Mutating a nanobody against a CSD domain-containing protein

Target, a CSD domain-containing protein from unclassified Bdellovibrionales: MIFGRIKCYFQSRGYGYIEDFSGREVYFYYTSVEGAAPCDIVNGASVCFEVISTGIGLEAQHVKISNML

Starting nanobody, numbered sequentially rather than by an antibody scheme: QVKLEESGGGLVQAGRSLRLSCAASEHLSSIEYMGWFRQAPGKERESVAVIAIGSGLTSYADSVKGRFTISRDNAKKTLYLQMNSLKPEDTAVYYCAAARKGIEMELSWGQGTQVTVSS

Predicted structure:
């Protein structure tokens, strides 16, 4: 489990990226977000997730939005 | 910037325990994440343990799960790392880090404390 914040989410394309606590950029697709509707995905939201390495970079899996405000 | 000061490092025999402390310059309520990183000679710095201050959720590197415990004391503005069953592979400089609440993940870093585990 890794922590980060949603840096950018592109609603029309259904993907974005997270900046993790180590400073890495990690891509995510809205289908990997658990327990939240795509319209509730906002920049700056705190998240926890798992990371996989792909041929094009790091991808987040099992993304959970933390209750942070 | 949050000022962070680590303490508690030293030389210890394998199988023994050590507790690291990290004093923060401000109340932890302004901080979203705190954690411990380590860097061994010739290796990249790696995350060891992280805690989300608000929720109390924790994350550990696989190499330390079941042996290390991260915790904090909000009243003392202090982060801890309890390191049990130490191995020579745990030898590194250990750094405390903090991320304030906000959009960008800007880390504040301590100066580090050396932990050396002898066989």
């Amino acid at each position: 489990m890794i922590f980060g914040r949603i840096k950018c989410y592109f609603q029309s394309r259904g993907y974005g990226y997270i900046e993790d606590f180590s400073g890495r950029e990690v891509y995510f697709y809205y289908t990997s977000v658990e327990g939240a509707a795509p319209c509730d995905i906002v920049n700056g939201a705190s998240v926890c997730f798992e990371v996989i390495s792909t041929g094009i970079g790091l991808e987040a899996q099992h993304v959970k939005i933390s209750n942070m405000l | 910037q949050v000022k962070l000061e680590e303490s508690g490092g030293g030389l210890v025999q394998a199988g023994r325990s050590l507790r690291l402390s990290c004093a923060a310059s401000e109340h932890l309520s302004s901080i979203e994440y705190m954690g411990w990183f380590r860097q061994a000679p010739g290796k990249e710095r790696e995350s060891v343990a992280v805690i989300a201050i608000g929720s109390g959720l924790t994350s550990y590197a696989d190499s330390v799960k079941g042996r290390f415990t991260i915790s904090r004391d909000n009243a003392k503005k202090t982060l801890y790392l309890q390191m049990n069953s130490l191995k020579p592979e745990d030898t590194a400089v250990y750094y405390c880090a903090a991320a304030r609440k906000g959009i960008e993940m800007e880390l504040s870093w301590g100066q580090g404390t050396q932990v050396t585990v002898s066989s």

Every structure here, and every gain, loss or tie in binding, is a computed estimate rather than a measurement.

Round 1. Does E32Q make the starting nanobody a better binder? Prediction: No, a worse one. In CDR1, E32 forms a salt bridge with target R5 and a hydrogen bond to target S46. Glutamine keeps the shape but drops the charge, and the variant cannot be placed reliably on the target. The salt bridge may matter in this setting. The starting design remains the baseline.

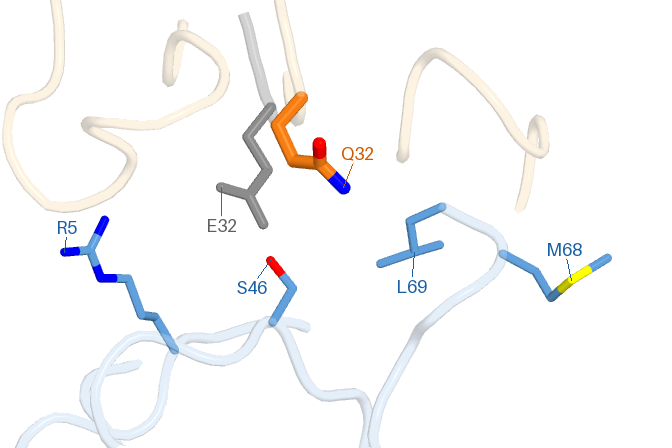
E32Q beside target R5, S46, M68 and L69, with the old side chain gray, the new one orange and target residues blue. Dashes in these pictures mark polar contacts in a single prediction; the description keeps to bonds found in a majority of the models.

Round 2. Does T58I/I103S/M105D favour or disfavour binding to the target? Prediction: It disfavours binding. In the baseline, T58 in CDR2 only grazes target M1 and F3. In CDR3, I103 rests on target G44, while M105 lies against target G4, R5, E19, D20 and F21. No dependable pose emerges for the variant. An aspartate beside two target acids is a plausible culprit, but its effect is not isolated. All three mutations are dropped.

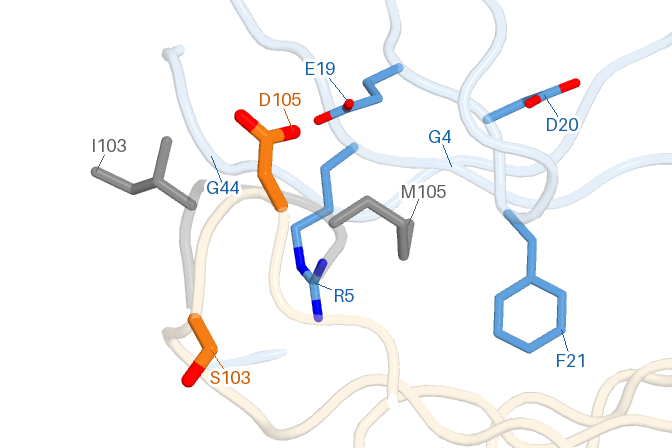
M105D and I103S laid onto the earlier design's pose, near target G4, R5, E19, D20, F21 and G44.

Round 3. With E32Q/K101R/I103G, would the binder hold the target more firmly? Prediction: Yes, more firmly. Q32 hydrogen-bonds to target R5 and S46. In CDR3, K101 only brushes target R5, whereas R101 hydrogen-bonds to the backbone of target L69. G103 trades packing on target G44 for a bond from its own backbone to R5. The binder's A52 and S55 gain contact with target L69, while its M105 loses target F21. Since E32Q alone is unfavourable, the gain seems to need one or both CDR3 mutations. This variant becomes the baseline.

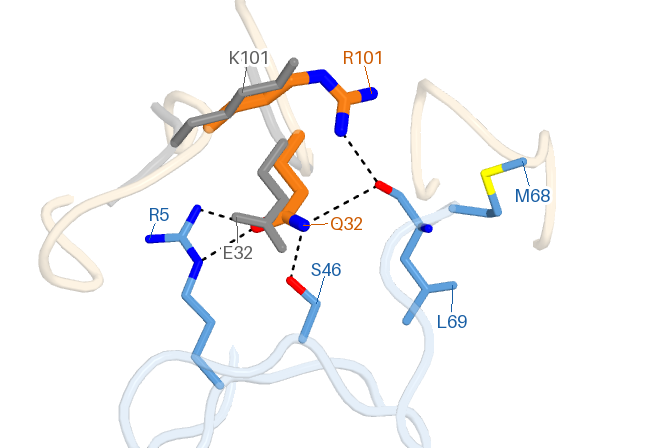
E32Q and K101R with target R5, S46, M68 and L69.

Round 4. For binding to the target, is the S59Y variant an upgrade or a downgrade? Prediction: A large downgrade. S59 in CDR2 hydrogen-bonds to the backbone of target M1 and sits against target F3. With tyrosine, the modelled complex is too uncertain to read. The much longer side chain probably cannot put its hydroxyl where serine does, and may crowd F3. The baseline keeps S59.

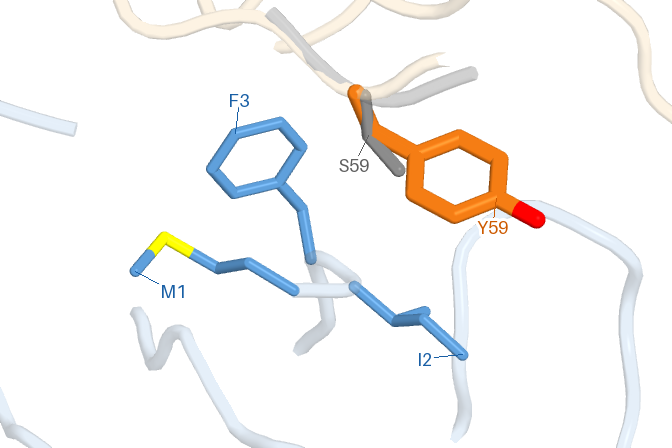
S59Y with target M1, I2 and F3.

Round 5. What does Y33V do to the binder's affinity for the target? Prediction: Lowers it sharply. Y33 in CDR1 lies against target F3, G4 and F21 and hydrogen-bonds to the G4 backbone. The valine variant has no trustworthy pose. A short, branched side chain probably cannot replace a flat ring that reaches both target phenylalanines. The baseline is unchanged.

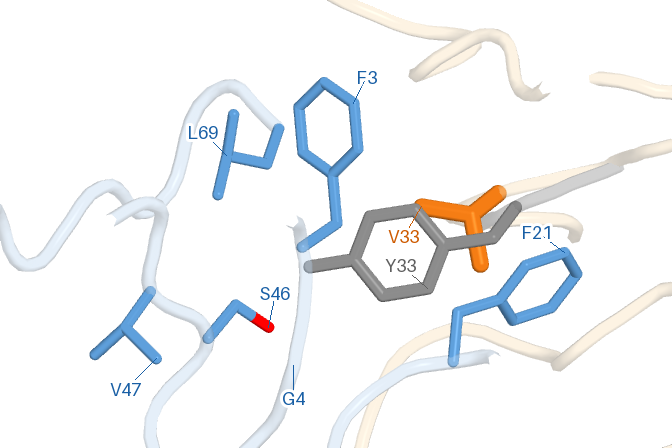
Y33V with target F3, G4, F21 and their neighbours.

Round 6. If the Q32D variant were made, would it lose grip on the target? Prediction: Yes, its grip would loosen greatly. Q32 hydrogen-bonds to both R5 and S46 of the target, but with aspartate the binder's placement is uncertain. A negative charge might seem ideal beside arginine, yet aspartate is one carbon shorter than glutamine or glutamate and may be unable to reach both partners. Q32 stays.

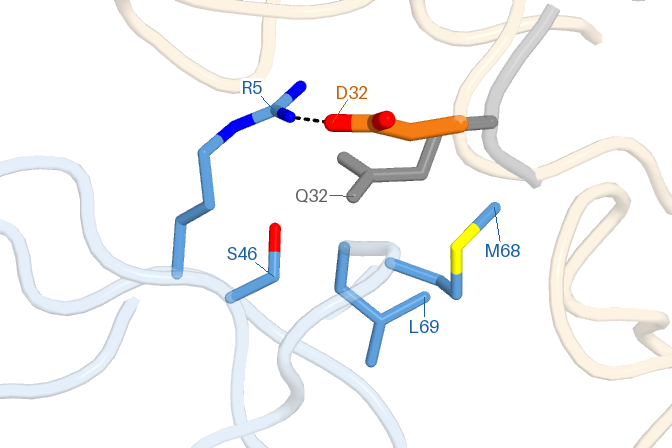
Q32D with target R5, S46, M68 and L69.

Round 7. Does Q32E/R100L/R101K make this nanobody a better binder? Prediction: No, a worse one. E32 restores the salt bridge with target R5 and keeps the bond to target S46. In CDR3, L100 bonds to R5 through its backbone, as R100 does. The binder's M105 regains target F21, but K101 loses the bond to target L69, and its A52 and S55 lose L69 too. The lost contacts may outweigh the salt bridge, though no mutation is isolated. The baseline stands.

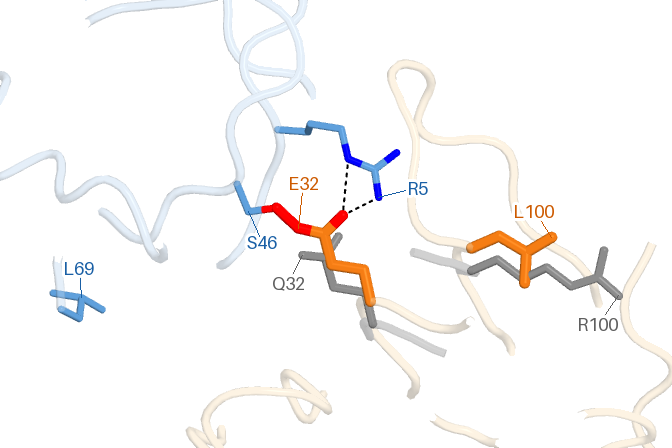
Q32E and R100L with target R5, S46 and L69.

Round 8. Does G103N favour or disfavour binding to the target? Prediction: It strongly disfavours binding. G103 in CDR3 hydrogen-bonds to target R5 through its backbone, and the asparagine variant yields no reliable complex. Glycine needs little room and allows unusual backbone angles, either of which may help the baseline loop fit around R5. The starting design accommodates isoleucine here, so any need for glycine probably depends on context. G103 is retained.

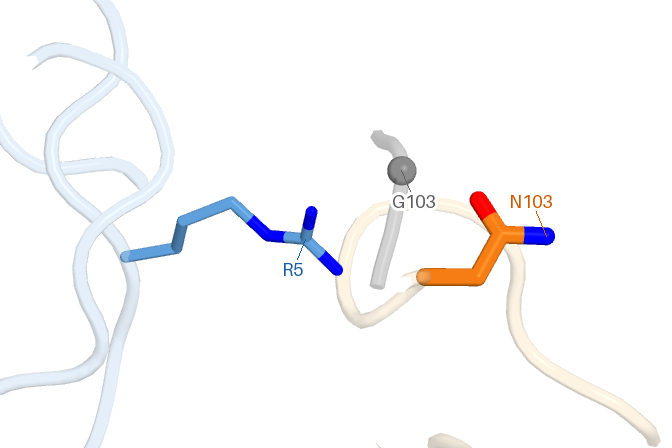
G103N with target R5.

Round 9. With Y33W/G102S, would the binder hold the target more firmly? Prediction: No, far less firmly. Y33 contacts target F3, G4 and F21, and G102 in CDR3 bonds through its backbone to target R5. The variant's pose is too doubtful to show new contacts. Tryptophan may be too bulky, serine may distort the loop, or both. Neither is carried forward.

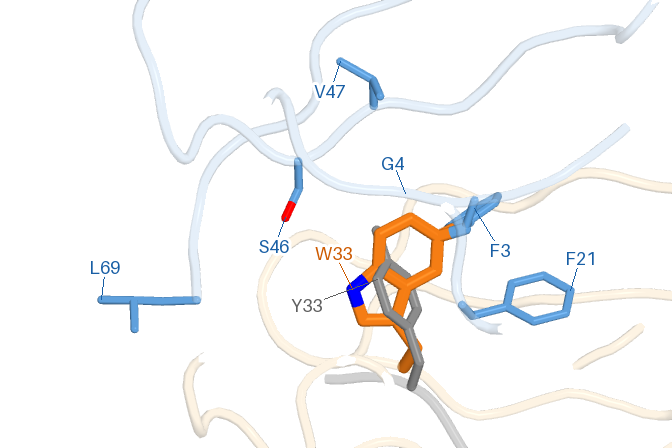
Y33W with target F3, G4, F21 and their neighbours.

Round 10. For binding to the target, is the Y33F variant an upgrade or a downgrade? Prediction: An upgrade. F33 still packs against target F3 and F21, though the hydrogen bond and packing with target G4 are gone. The binder's M105 regains target F21. Alongside the valine result, this suggests that the ring is what counts, and that the hydroxyl's bond may not repay the cost of holding a polar group in an oily patch. Y33F joins the baseline.

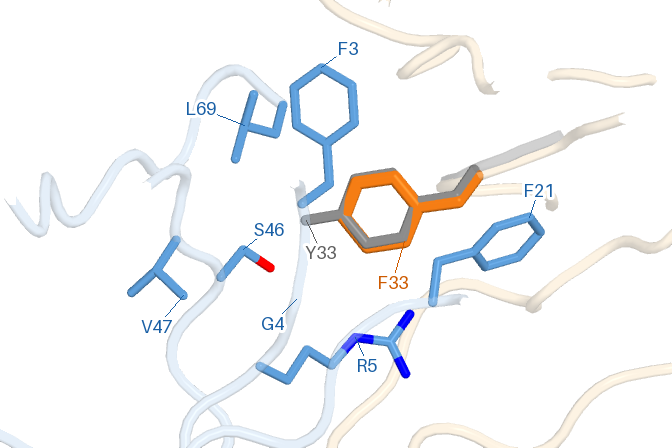
Y33F with target F3, G4, R5, F21 and their neighbours.

Round 11. What does V50A/L107F do to the binder's affinity for the target? Prediction: Lowers it. In CDR2, A50 still touches target F3 and F21, with a smaller side chain than valine. In CDR3, L107 contacts only target F21, while F107 also reaches target S22 and G23. The binder's M105 loses F21. Alanine may underfill its space, or the new ring may disturb packing around F21; the two cannot be separated. Both are discarded.

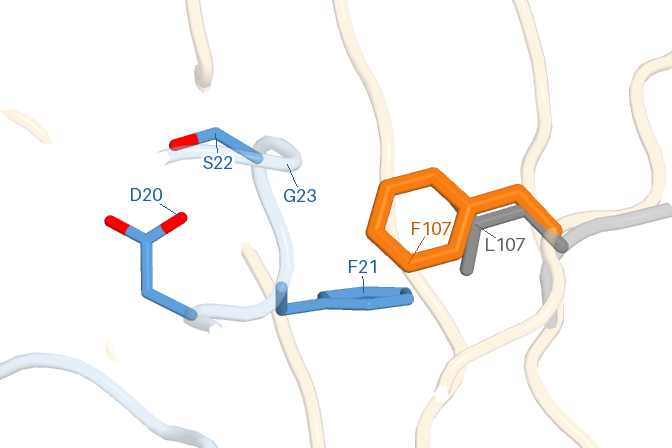
L107F with target D20, F21, S22 and G23.

Round 12. If the S55N/L57F/R100K variant were made, would it lose grip on the target? Prediction: Yes, its grip would loosen. In CDR2, N55 keeps serine's main-chain bond with target M68 and its packing on target L69, and adds packing on M68. F57 touches target M1 as well as leucine's partner, target F3. K100 preserves the backbone bond to target R5, and the binder's F33 gains L69. Contacts are only added, so they do not explain the decline. The baseline is unchanged.

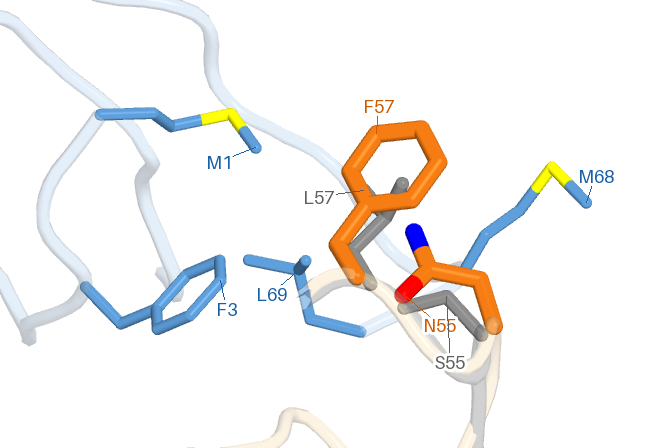
S55N and L57F with target M1, F3, M68 and L69.

Round 13. Does E104P/L107K make this nanobody a better binder? Prediction: Yes, it does. P104 retains the backbone hydrogen bond that E104 makes to target R5, and its ring may steady CDR3. K107 packs against target F21 as leucine does, and adds a hydrogen bond to the F21 backbone. Lysine suits such a spot, with a greasy stem and a polar tip. Either mutation or both could supply the gain, and both enter the baseline.

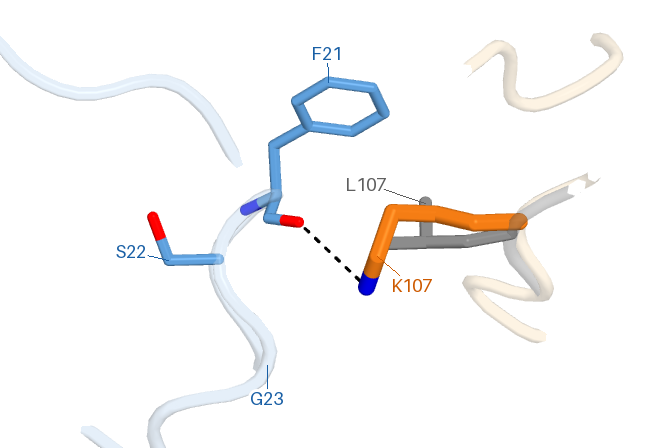
L107K with target F21, S22 and G23.

Round 14. Does M34W/R100L favour or disfavour binding to the target? Prediction: It does neither. Position 34 in CDR1 only skims target F21, whether it is methionine or tryptophan. L100 makes the same backbone bond to target R5 as R100. Neither side chain appears to contribute much to the interface, and the baseline stays as it is.

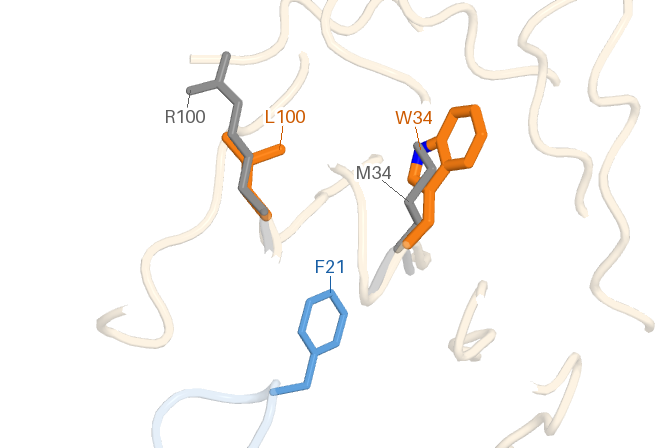
R100L and M34W with target F21.

Round 15. With G35T/A52M/S59V, would the binder hold the target more firmly? Prediction: No, much less firmly. G35 in CDR1 lies at the fringe of target F21. In CDR2, A52 fits against target F3 and L69, and S59 bonds to the backbone of target M1. The variant cannot be positioned with confidence. All three mutations add bulk, and valine removes a hydroxyl, so crowding or a lost bond could be responsible. None is kept.

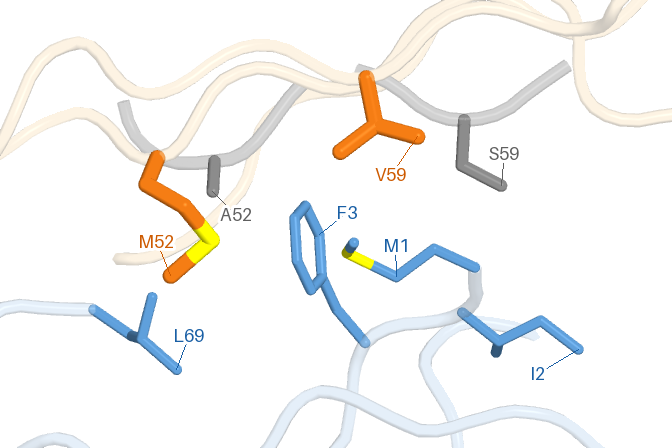
A52M and S59V with target M1, I2, F3 and L69.

Round 16. For binding to the target, is the M34W variant an upgrade or a downgrade? Prediction: Neither; a sideways move. W34, like methionine, hardly meets target F21, and a new contact between the binder's Q32 and target L69 brings no evident benefit. Side chain 34 probably points away from the interface. Comparison with round 14 suggests that R100L is also about neutral. The baseline keeps M34.

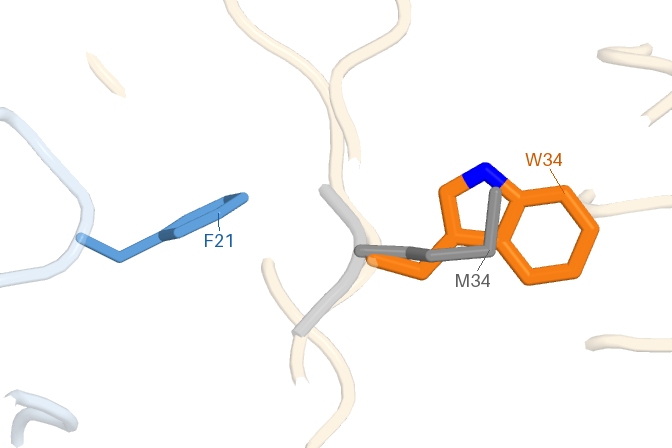
M34W with target F21.

Round 17. What does M34W/I53V/R100L do to the binder's affinity for the target? Prediction: Nothing meaningful; affinity holds steady. W34 again just grazes target F21, and L100 keeps the backbone bond to target R5. The only difference from round 14 is at CDR2 position 53, where neither isoleucine nor valine makes a lasting target contact, which would explain the tie. The baseline stands.

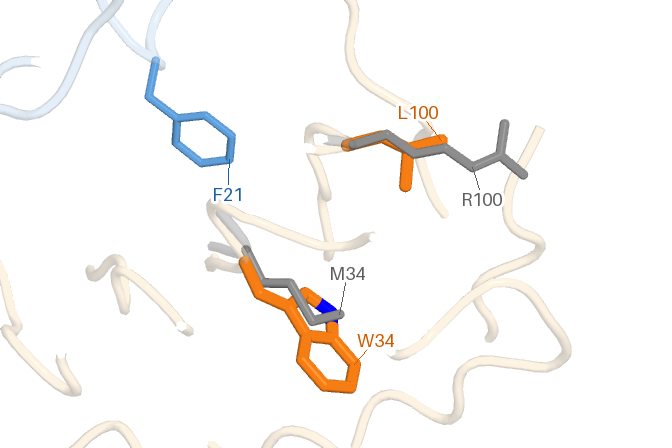
R100L and M34W with target F21.

Round 18. If the S55G/L57I variant were made, would it lose grip on the target? Prediction: Yes, its grip would loosen. G55 keeps the main-chain bond with target M68 but loses serine's packing on target L69, although the binder's Q32 picks up L69. I57 contacts target F3, as leucine does. A more flexible CDR2 or a poorer fit of the branched isoleucine could account for the decline. Neither mutation is adopted.

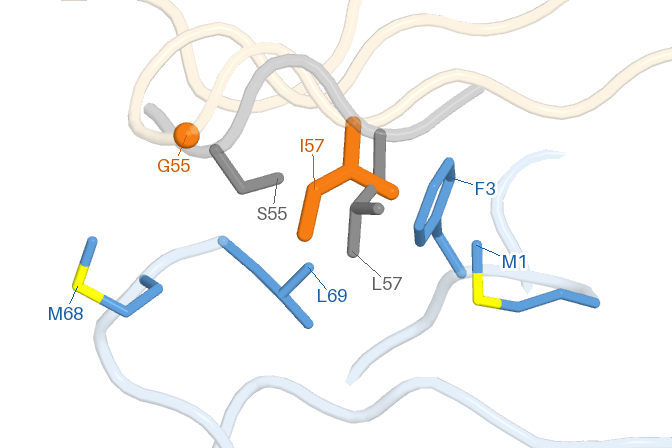
L57I and S55G with target M1, F3, M68 and L69.

The best design overall is the baseline from round 13, carrying E32Q/Y33F/K101R/I103G/E104P/L107K. It is predicted to bind far better than the starting nanobody, with a confidently modelled interface.

Its sequence is: QVKLEESGGGLVQAGRSLRLSCAASEHLSSIQFMGWFRQAPGKERESVAVIAIGSGLTSYADSVKGRFTISRDNAKKTLYLQMNSLKPEDTAVYYCAAARRGGPMEKSWGQGTQVTVSS

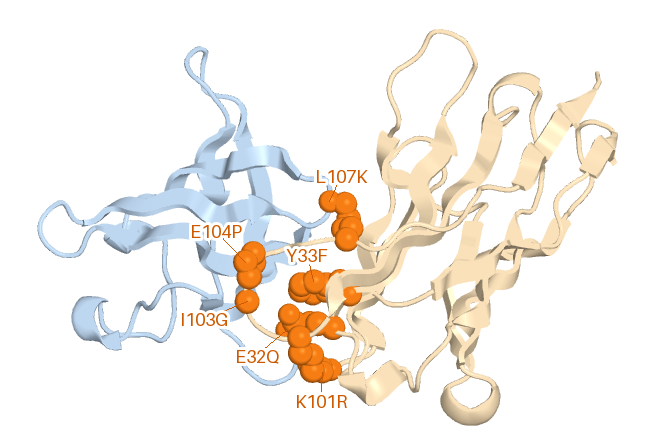
The whole final complex, with the target pale blue, the binder pale orange and side chains that differ from the start as orange spheres.

The predictions favour a binder that covers the target's F3 and F21 with well-fitted nonpolar side chains. Phenylalanine is the best residue tried at binder position 33, supported by framework F37, V50, A52, L57, A99 and M105. K107 adds both packing and a hydrogen bond at target F21.

Target R5 is the polar anchor, held by the CDR3 backbone at 100 and 102 to 104. The favoured loop has glycines at 102 and 103 and proline at 104, while side chain 100 appears tolerant. Glutamine at binder position 32 links target R5 and S46, but is favoured only in company with K101R/I103G. At the target's ends, the preferred design uses S59 to bond to M1, S55 to bond to M68 and R101 to bond to L69.

The predictions argue against aspartate at binder position 32, valine at 33, tyrosine at 59 and asparagine at 103. Less certainly, since they appear only in combinations, they discourage tryptophan at 33, extra bulk at 35, 52 or 102, and an acid at 105. Mutations at 34 and 53 offer no predicted gain, and extra contacts alone do not ensure a better computed fit to this target.